The target is a luciferase domain-containing protein from Streptosporangiales.

Target sequence: MAGMTAWRRTAERHGPYVARAVAEFRSWPALAVSDTRRGPKFAVHGTEILRLSGADEVQVRLTAPAIDRLAPYLRECGQVQACPDRAWVAVQVDAEPDLDLLFALTSVAIKEHVA

Starting nanobody, numbered sequentially along the chain: QVQLVESGGGLVQAGGSLRLSCAASGFNLIGLAVAWFRRAPGKEREFVAAILFIDGDTFYTDSVKGRFTISRDHAKNTVSLQMNSLRPEDTAVYYCATKGFFGEYSYWGQGTRVTVSA

Backbone model:
């Protein structure tokens, strides 16, 4: 796995907005950060709540109840898509308003996991 | 066209109520904080209340807590400020403003005037 992991790190690129988001998330007191071969993991009380799933995509663990509560509004957001795991949403992040939304959704996810 | 439009200002007696509205057109408020500020004659603009549009979490300056309620309407892309138990010192021009998650409030409406008579 070491050779494959190293190859993924050197070939994998984040878009500029995802890179900015990751840098910002490292500064958030509520997020525990672990640097792994596949990239940083961000967790709240041991539960991973952010996945760096693509160059311009971040997945956020909102939980199923929060997704149900927010669904009418999130359906109007073209940059937010459902994930197969019902606790997660995928956020496309390739413009400044997308960062604002990602940070707002991450704030919700943190609240859902600290309570 | 991107704009914020305040409405609902007017003249009211002390102890009365007013409801202000802030409508955003040309952009979605969902990822933003929306706040009301006010400027009394001869004073600097001061923070009144804010709401995180995504989840409805609210913040108030101490002098309005218990009297003012900020709320949002996702369907209308609006934020409202219900002002109860008004006092003469609440007399001001009230401004709606938005900001992203970080930074300063950067987009402002033109303001709506509230006058509270003794």

Every structure and binding outcome here comes from prediction rather than measurement.

## Variant 1: Ile54Arg, Asp55Glu, Phe101Leu

The binder bearing Ile54Arg, Asp55Glu and Phe101Leu is predicted to underperform the starting design, which serves as the baseline. In the baseline's CDR2, Ile54 rests against target Ala104, Leu105 and Val108, while Asp55 touches Val108 and pairs with Lys111. In CDR3, Phe101 meets target Trp28, Phe103, Ala104 and Ser107, and its backbone hydrogen-bonds to target Asp100. The variant cannot be placed reliably, and the loss cannot be assigned to one substitution.

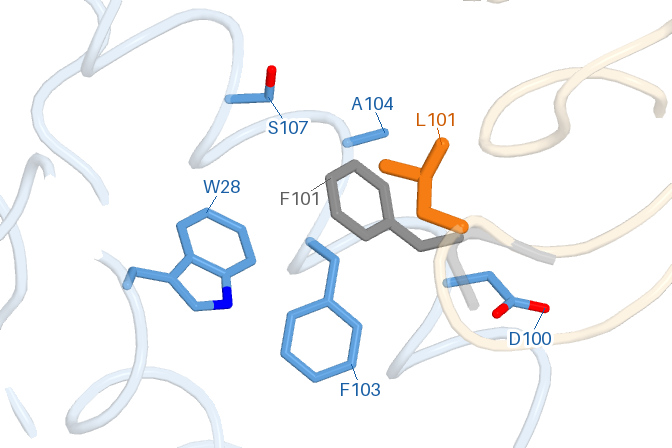
Phe101Leu overlaid on the baseline pose, with the old side chain gray, the new one orange, and target residues including Trp28 and Phe103 blue. These views use one predicted model apiece and draw its polar contacts as dashes; the text follows the consensus of the predictions, so the two can differ.

## Variant 2: Ile30Tyr

When Ile30Tyr is introduced into CDR1, the modelled complex is weaker. Ile30 lies against a largely nonpolar patch of target Tyr73, Cys77 and Leu101. No dependable pose emerges for tyrosine, whose hydroxyl-bearing ring may be too large or too polar for this site.

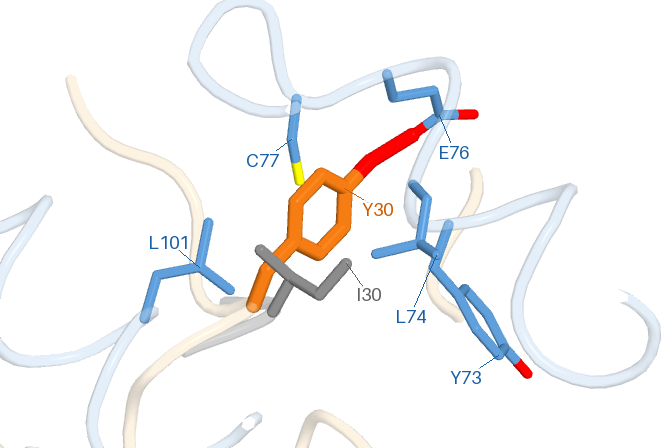
Ile30Tyr beside target Tyr73, Cys77 and Leu101.

## Variant 3: Asp55Ile

Introduced into the baseline, Asp55Ile produces a loss in predicted binding. Isoleucine could in principle preserve the contact with target Val108, but it cannot form the salt bridge to Lys111. The missing charge is a likely cause, although the variant's geometry is uncertain.

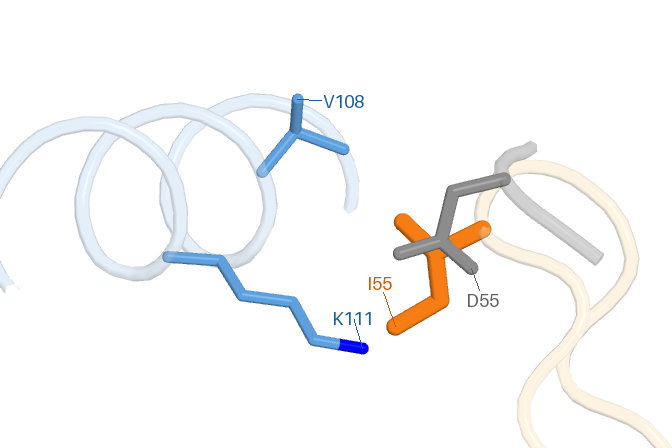
Asp55Ile with target Val108 and Lys111.

## Variant 4: Ile54Tyr

The binder carrying Ile54Tyr is expected to bind less well than the baseline. Target Ala104, Leu105 and Val108 offer Ile54 a hydrophobic helical surface suited to an aliphatic side chain. A rigid aromatic ring plausibly fits less well, though there is no trustworthy model to confirm this.

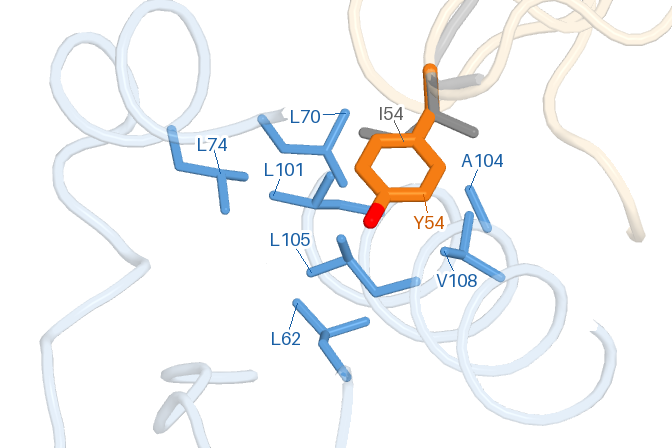
Ile54Tyr overlaid on the baseline pose, near target Leu70, Ala104, Leu105 and Val108.

## Variant 5: Leu52Asp

With Leu52Asp in CDR2, the predicted complex is weaker. Leu52 only grazes target Lys111, and the variant has no reliable placement, so the contacts do not explain the loss. Another carboxylate near the binder's own Asp55 and Asp57 might disturb the loop.

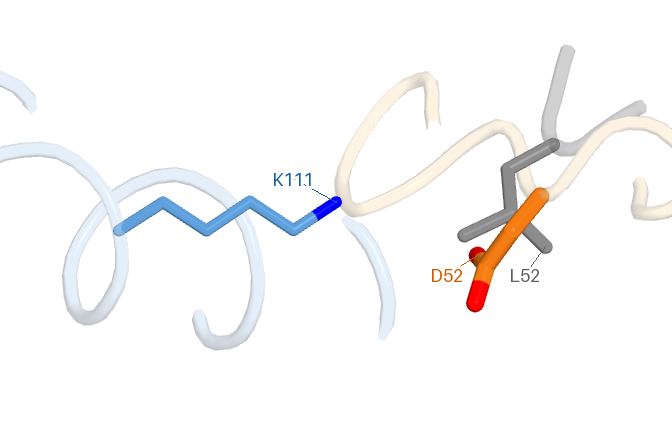
Leu52Asp overlaid on the baseline pose, beside target Lys111.

## Variant 6: Gly100Arg

In CDR3, Gly100Arg produces a gain in computed binding. Glycine makes only marginal contact with target Asp100, whereas arginine lies against it and forms salt bridges with both Asp100 and Glu96 of the target. Engaging this acidic patch appears to outweigh the loss of the backbone hydrogen bond from binder Phe101. The variant becomes the baseline.

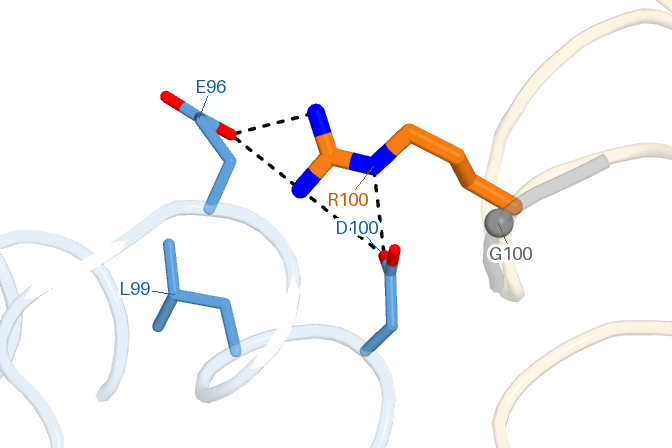
Gly100Arg with target Glu96, Leu99 and Asp100.

## Variant 7: Leu52Gln

The binder bearing Leu52Gln is predicted to perform much like the baseline, and the substitution is not retained. Glutamine gives up leucine's glancing contact with target Lys111 and finds no lasting partner. This suggests that the earlier penalty at this position arises from aspartate itself more than from the removal of leucine.

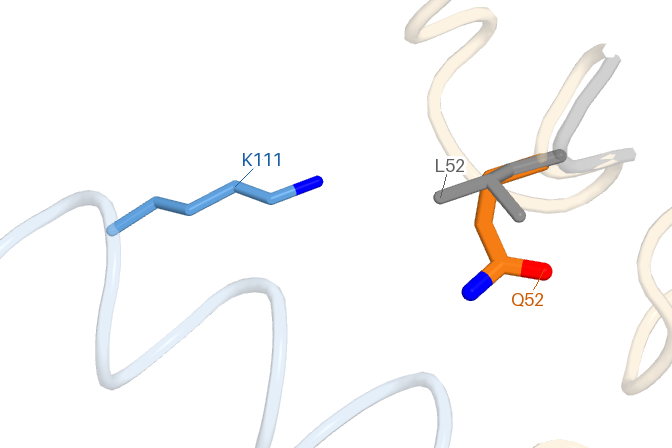
Leu52Gln near target Lys111.

## Variant 8: Asp55Asn, Asp57Phe, Arg100Tyr

When Asp55Asn, Asp57Phe and Arg100Tyr are introduced, the modelled complex is much weaker. The substitutions remove both binder carboxylates that pair with target Lys111, along with the positive charge facing target Glu96 and Asp100. No credible pose remains. Losing salt bridges on both loops is a reasonable explanation, but the individual costs are unresolved.

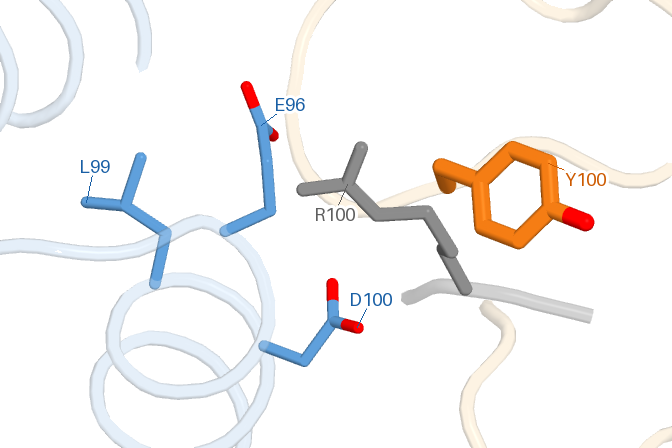
Arg100Tyr beside target Glu96, Leu99 and Asp100.

## Variant 9: Ile54Leu, Arg100Lys, Phe102Val

Together, Ile54Leu, Arg100Lys and Phe102Val produce a large gain in predicted binding. Leu54 keeps target Ala104 and Leu105 and exchanges Val108 for Leu70, on another helix. Lys100 retains the salt bridge to target Glu96 and still touches Asp100, though without pairing with its charge. Val102 stays against target Glu24 and contacts Phe103 in place of Trp28.

A better fit of the nonpolar side chains may underlie the gain, but no substitution can be credited alone. All three pass into the baseline.

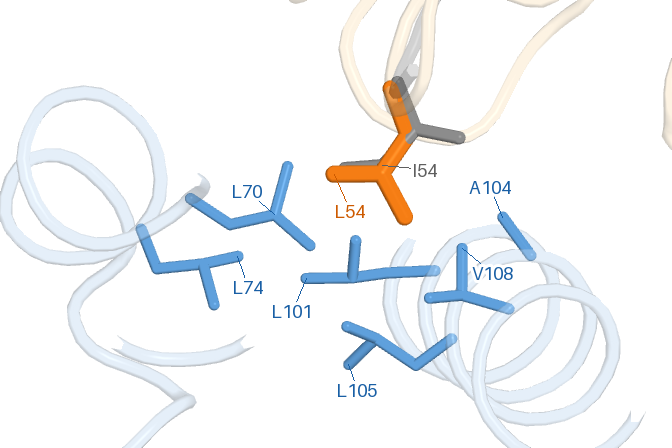
Ile54Leu among target Leu70, Ala104, Leu105 and Val108.

## Variant 10: Asp55Glu, Lys100Arg, Val102Leu

The binder with Asp55Glu, Lys100Arg and Val102Leu falls below the baseline in predicted binding. Glu55 and Leu102 keep their predecessors' partners, and Arg100 restores a salt bridge to target Asp100. Elsewhere, binder Arg72 reaches target Tyr73, and binder Phe101 recovers its backbone hydrogen bond. These contacts do not account for the loss, which shows that added interactions need not improve a design.

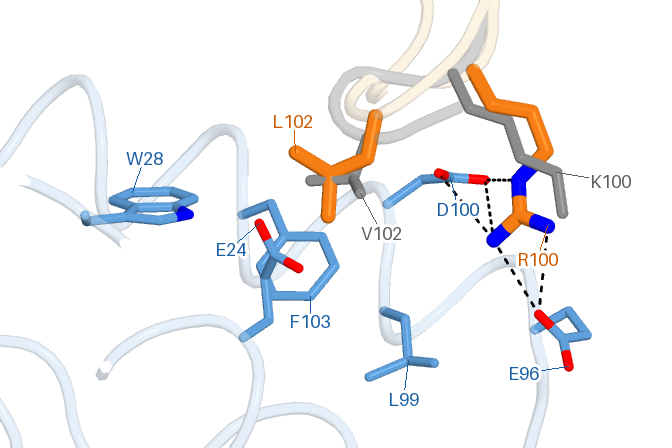
Lys100Arg and Val102Leu with target Glu24, Glu96, Asp100 and Phe103.

## Variant 11: Gly31Trp

When Gly31Trp is introduced into CDR1, the computed complex is far weaker. Gly31 sits just within reach of target Asp100, Leu101 and Ala104. The variant cannot be positioned with confidence, but glycine probably allows a close approach to this helix that leaves no room for an indole ring.

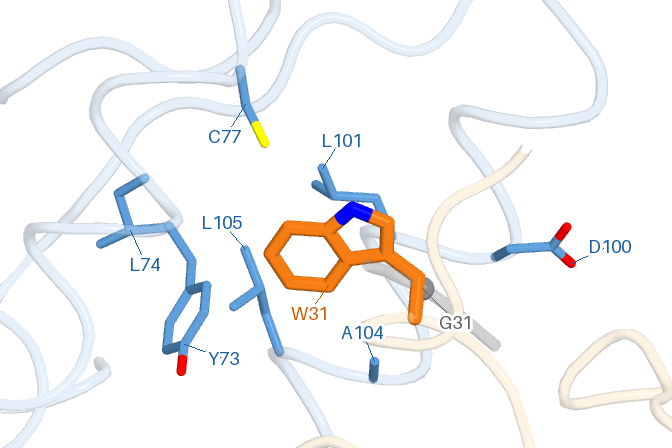
Gly31Trp near target Tyr73, Asp100, Leu101 and Ala104.

## Variant 12: Gly31Phe, Asp55Trp, Phe101Trp

Introduced into the baseline, Gly31Phe, Asp55Trp and Phe101Trp produce a large loss in predicted binding. They add bulk at binder position 31, remove a salt bridge to target Lys111 and enlarge the ring facing target Trp28 and Phe103. No reliable structure results. The first two resemble substitutions that are unfavorable alone, so little can be concluded about Trp101.

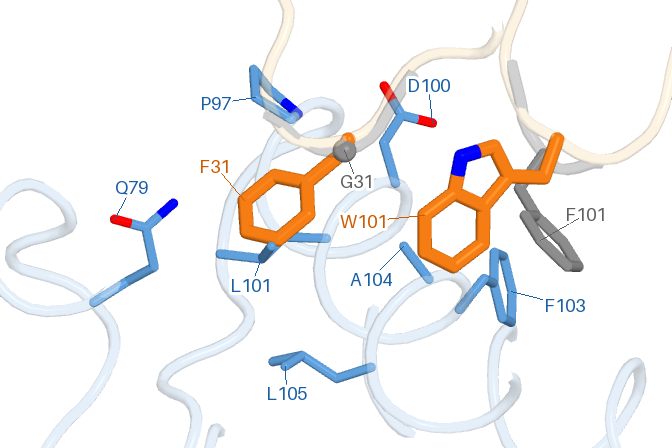
Gly31Phe and Phe101Trp overlaid on the baseline pose, with target Asp100, Leu101, Phe103 and Ala104.

## Variant 13: Lys100His

The binder bearing Lys100His is predicted to outperform the baseline. Histidine gives up the salt bridge to target Glu96 but stays against target Asp100 and hydrogen-bonds to it. The backbone of binder Phe101 also regains its hydrogen bond to that residue. A compact, well-placed polar group may therefore matter more here than a full positive charge. His100 is carried forward.

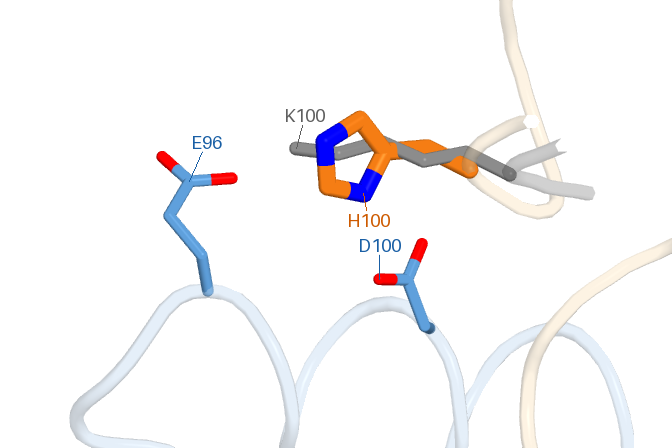
Lys100His with target Glu96 and Asp100.

## Variant 14: Gly31Arg, His100Lys, Phe101Leu

With Gly31Arg, His100Lys and Phe101Leu, the modelled complex is much weaker. Its arrangement is uncertain, and each substitution could contribute. Arginine may crowd the helix beside binder position 31, lysine reverses the preceding gain, and leucine removes the aromatic ring that meets target Trp28 and Phe103.

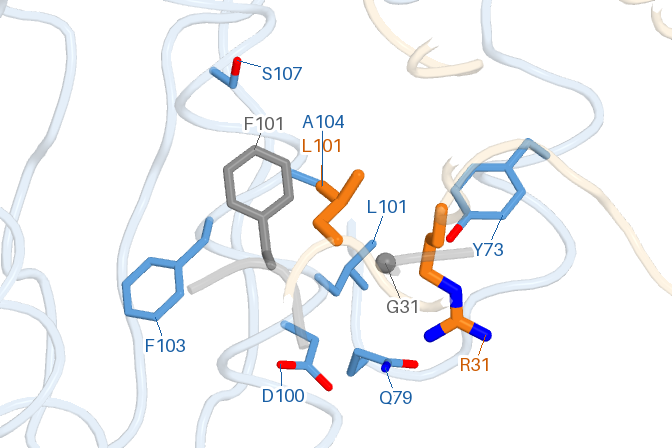
Phe101Leu and Gly31Arg near target Tyr73, Asp100, Phe103 and Ala104.

## Variant 15: Ile30Leu, His100Arg, Val102Leu

Combining Ile30Leu, His100Arg and Val102Leu produces a large loss in computed binding. Leu30 keeps target Leu101 but loses Tyr73 and Cys77, while Leu102 retains valine's partners. Arg100 forms salt bridges with target Glu96 and Asp100 and hydrogen-bonds to the Glu96 backbone, yet it also approaches the positive charge of target Arg20. Reduced CDR1 packing and this repulsion may outweigh the new bonds.

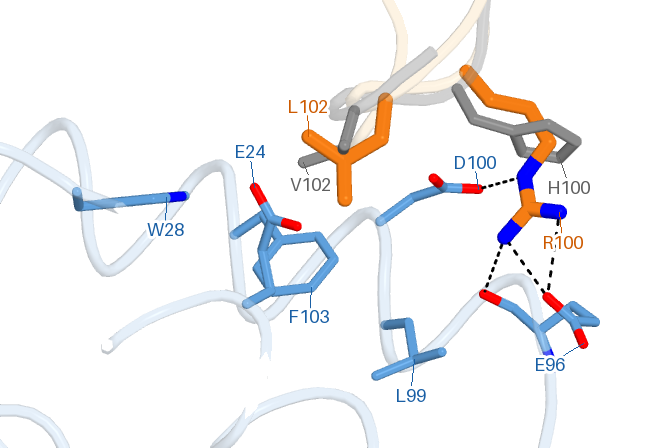
His100Arg and Val102Leu beside target Glu24, Glu96, Asp100 and Phe103.

## Variant 16: His100Asp

The binder carrying His100Asp is expected to fall far short of the baseline. The histidine that hydrogen-bonds to target Asp100 gives way to a carboxylate. Although no dependable pose is available, repulsion from target Asp100 and nearby Glu96 is the simplest interpretation.

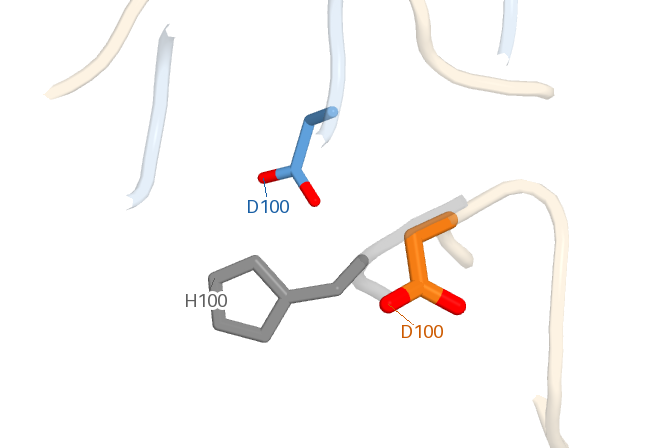
Binder His100Asp beside target Asp100.

## Variant 17: Ile30Val, Asp55Tyr, Phe101Leu

When Ile30Val, Asp55Tyr and Phe101Leu are introduced, the predicted complex is far weaker. Valine offers less surface to the patch around target Tyr73, tyrosine cannot form a salt bridge with target Lys111, and leucine presents no ring to target Trp28. The variant has no well-defined placement, and these possible costs cannot be separated.

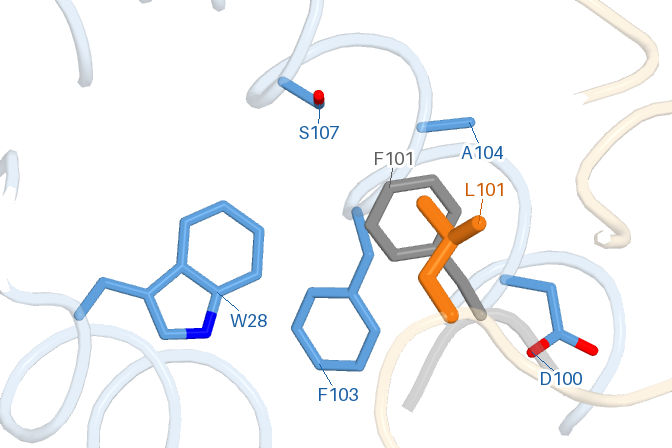
Phe101Leu overlaid on the baseline pose, near target Trp28, Phe103, Ala104 and Ser107.

## Variant 18: Ile30Phe, Leu32Met, His100Arg

Introduced into the baseline, Ile30Phe, Leu32Met and His100Arg produce a large loss in modelled binding. Phenylalanine may fit poorly at binder position 30, as tyrosine appears to. The other substitutions replace Leu32 and His100, which both rest against target Asp100. Without a reliable structure, the main cause remains open.

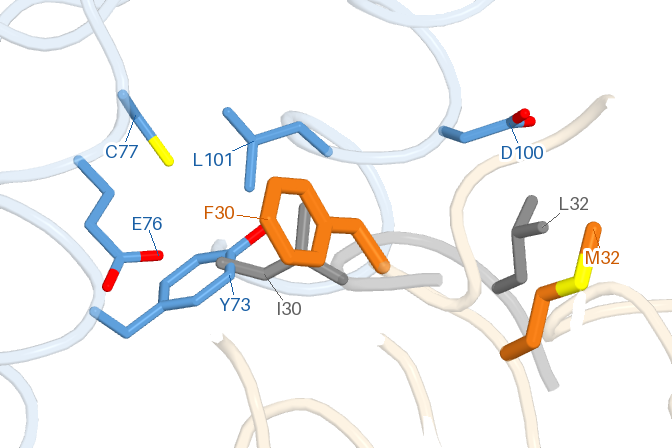
Ile30Phe and Leu32Met with target Tyr73, Cys77, Asp100 and Leu101.

## The resulting design and its interface

The best design of the series is variant 13, which differs from the start by Ile54Leu, Gly100His and Phe102Val. It is predicted to bind far better than the starting nanobody, and its interface is modelled with confidence.

Final sequence: QVQLVESGGGLVQAGGSLRLSCAASGFNLIGLAVAWFRRAPGKEREFVAAILFLDGDTFYTDSVKGRFTISRDHAKNTVSLQMNSLRPEDTAVYYCATKHFVGEYSYWGQGTRVTVSA

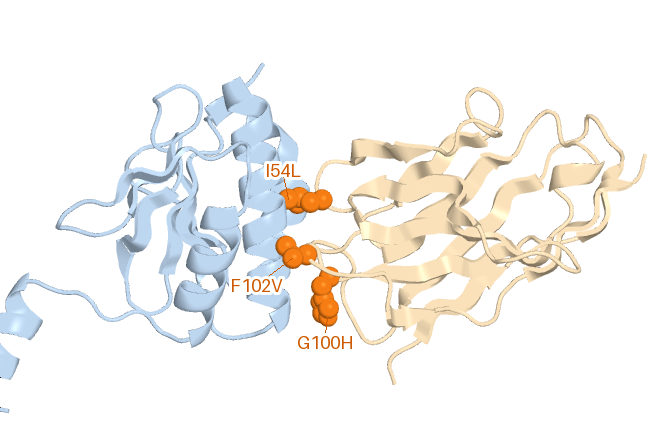
The final complex, with the target pale blue, the binder pale orange, and binder Leu54, His100 and Val102 as orange spheres.

The predictions favor a binder that covers the target helix from Asp100 to Lys111 with nonpolar side chains and meets both ends with polar ones. Binder Ile30 and Leu54 supply aliphatic packing, the former on target Tyr73, Cys77 and Leu101 and the latter on Leu70, Ala104 and Leu105. Binder Phe101 sets an aromatic ring against target Trp28 and Phe103, with the smaller Val102 alongside. Support for Leu54, Phe101 and Val102 rests on contacts and combined substitutions, so their separate contributions are uncertain.

At one end of this stretch, the models favor acidic residues at binder positions 55 and 57 to pair with target Lys111. At the other, they favor a hydrogen-bond donor at position 100, preferably histidine, which joins binder Leu32 against target Asp100. Framework His74 adds a contact with target Tyr73, and position 31 appears best left as glycine. The predictions argue against aromatic residues at binder positions 30 and 54, bulk at 31, aspartate at 52 or 100, and loss of the negative charge at 55.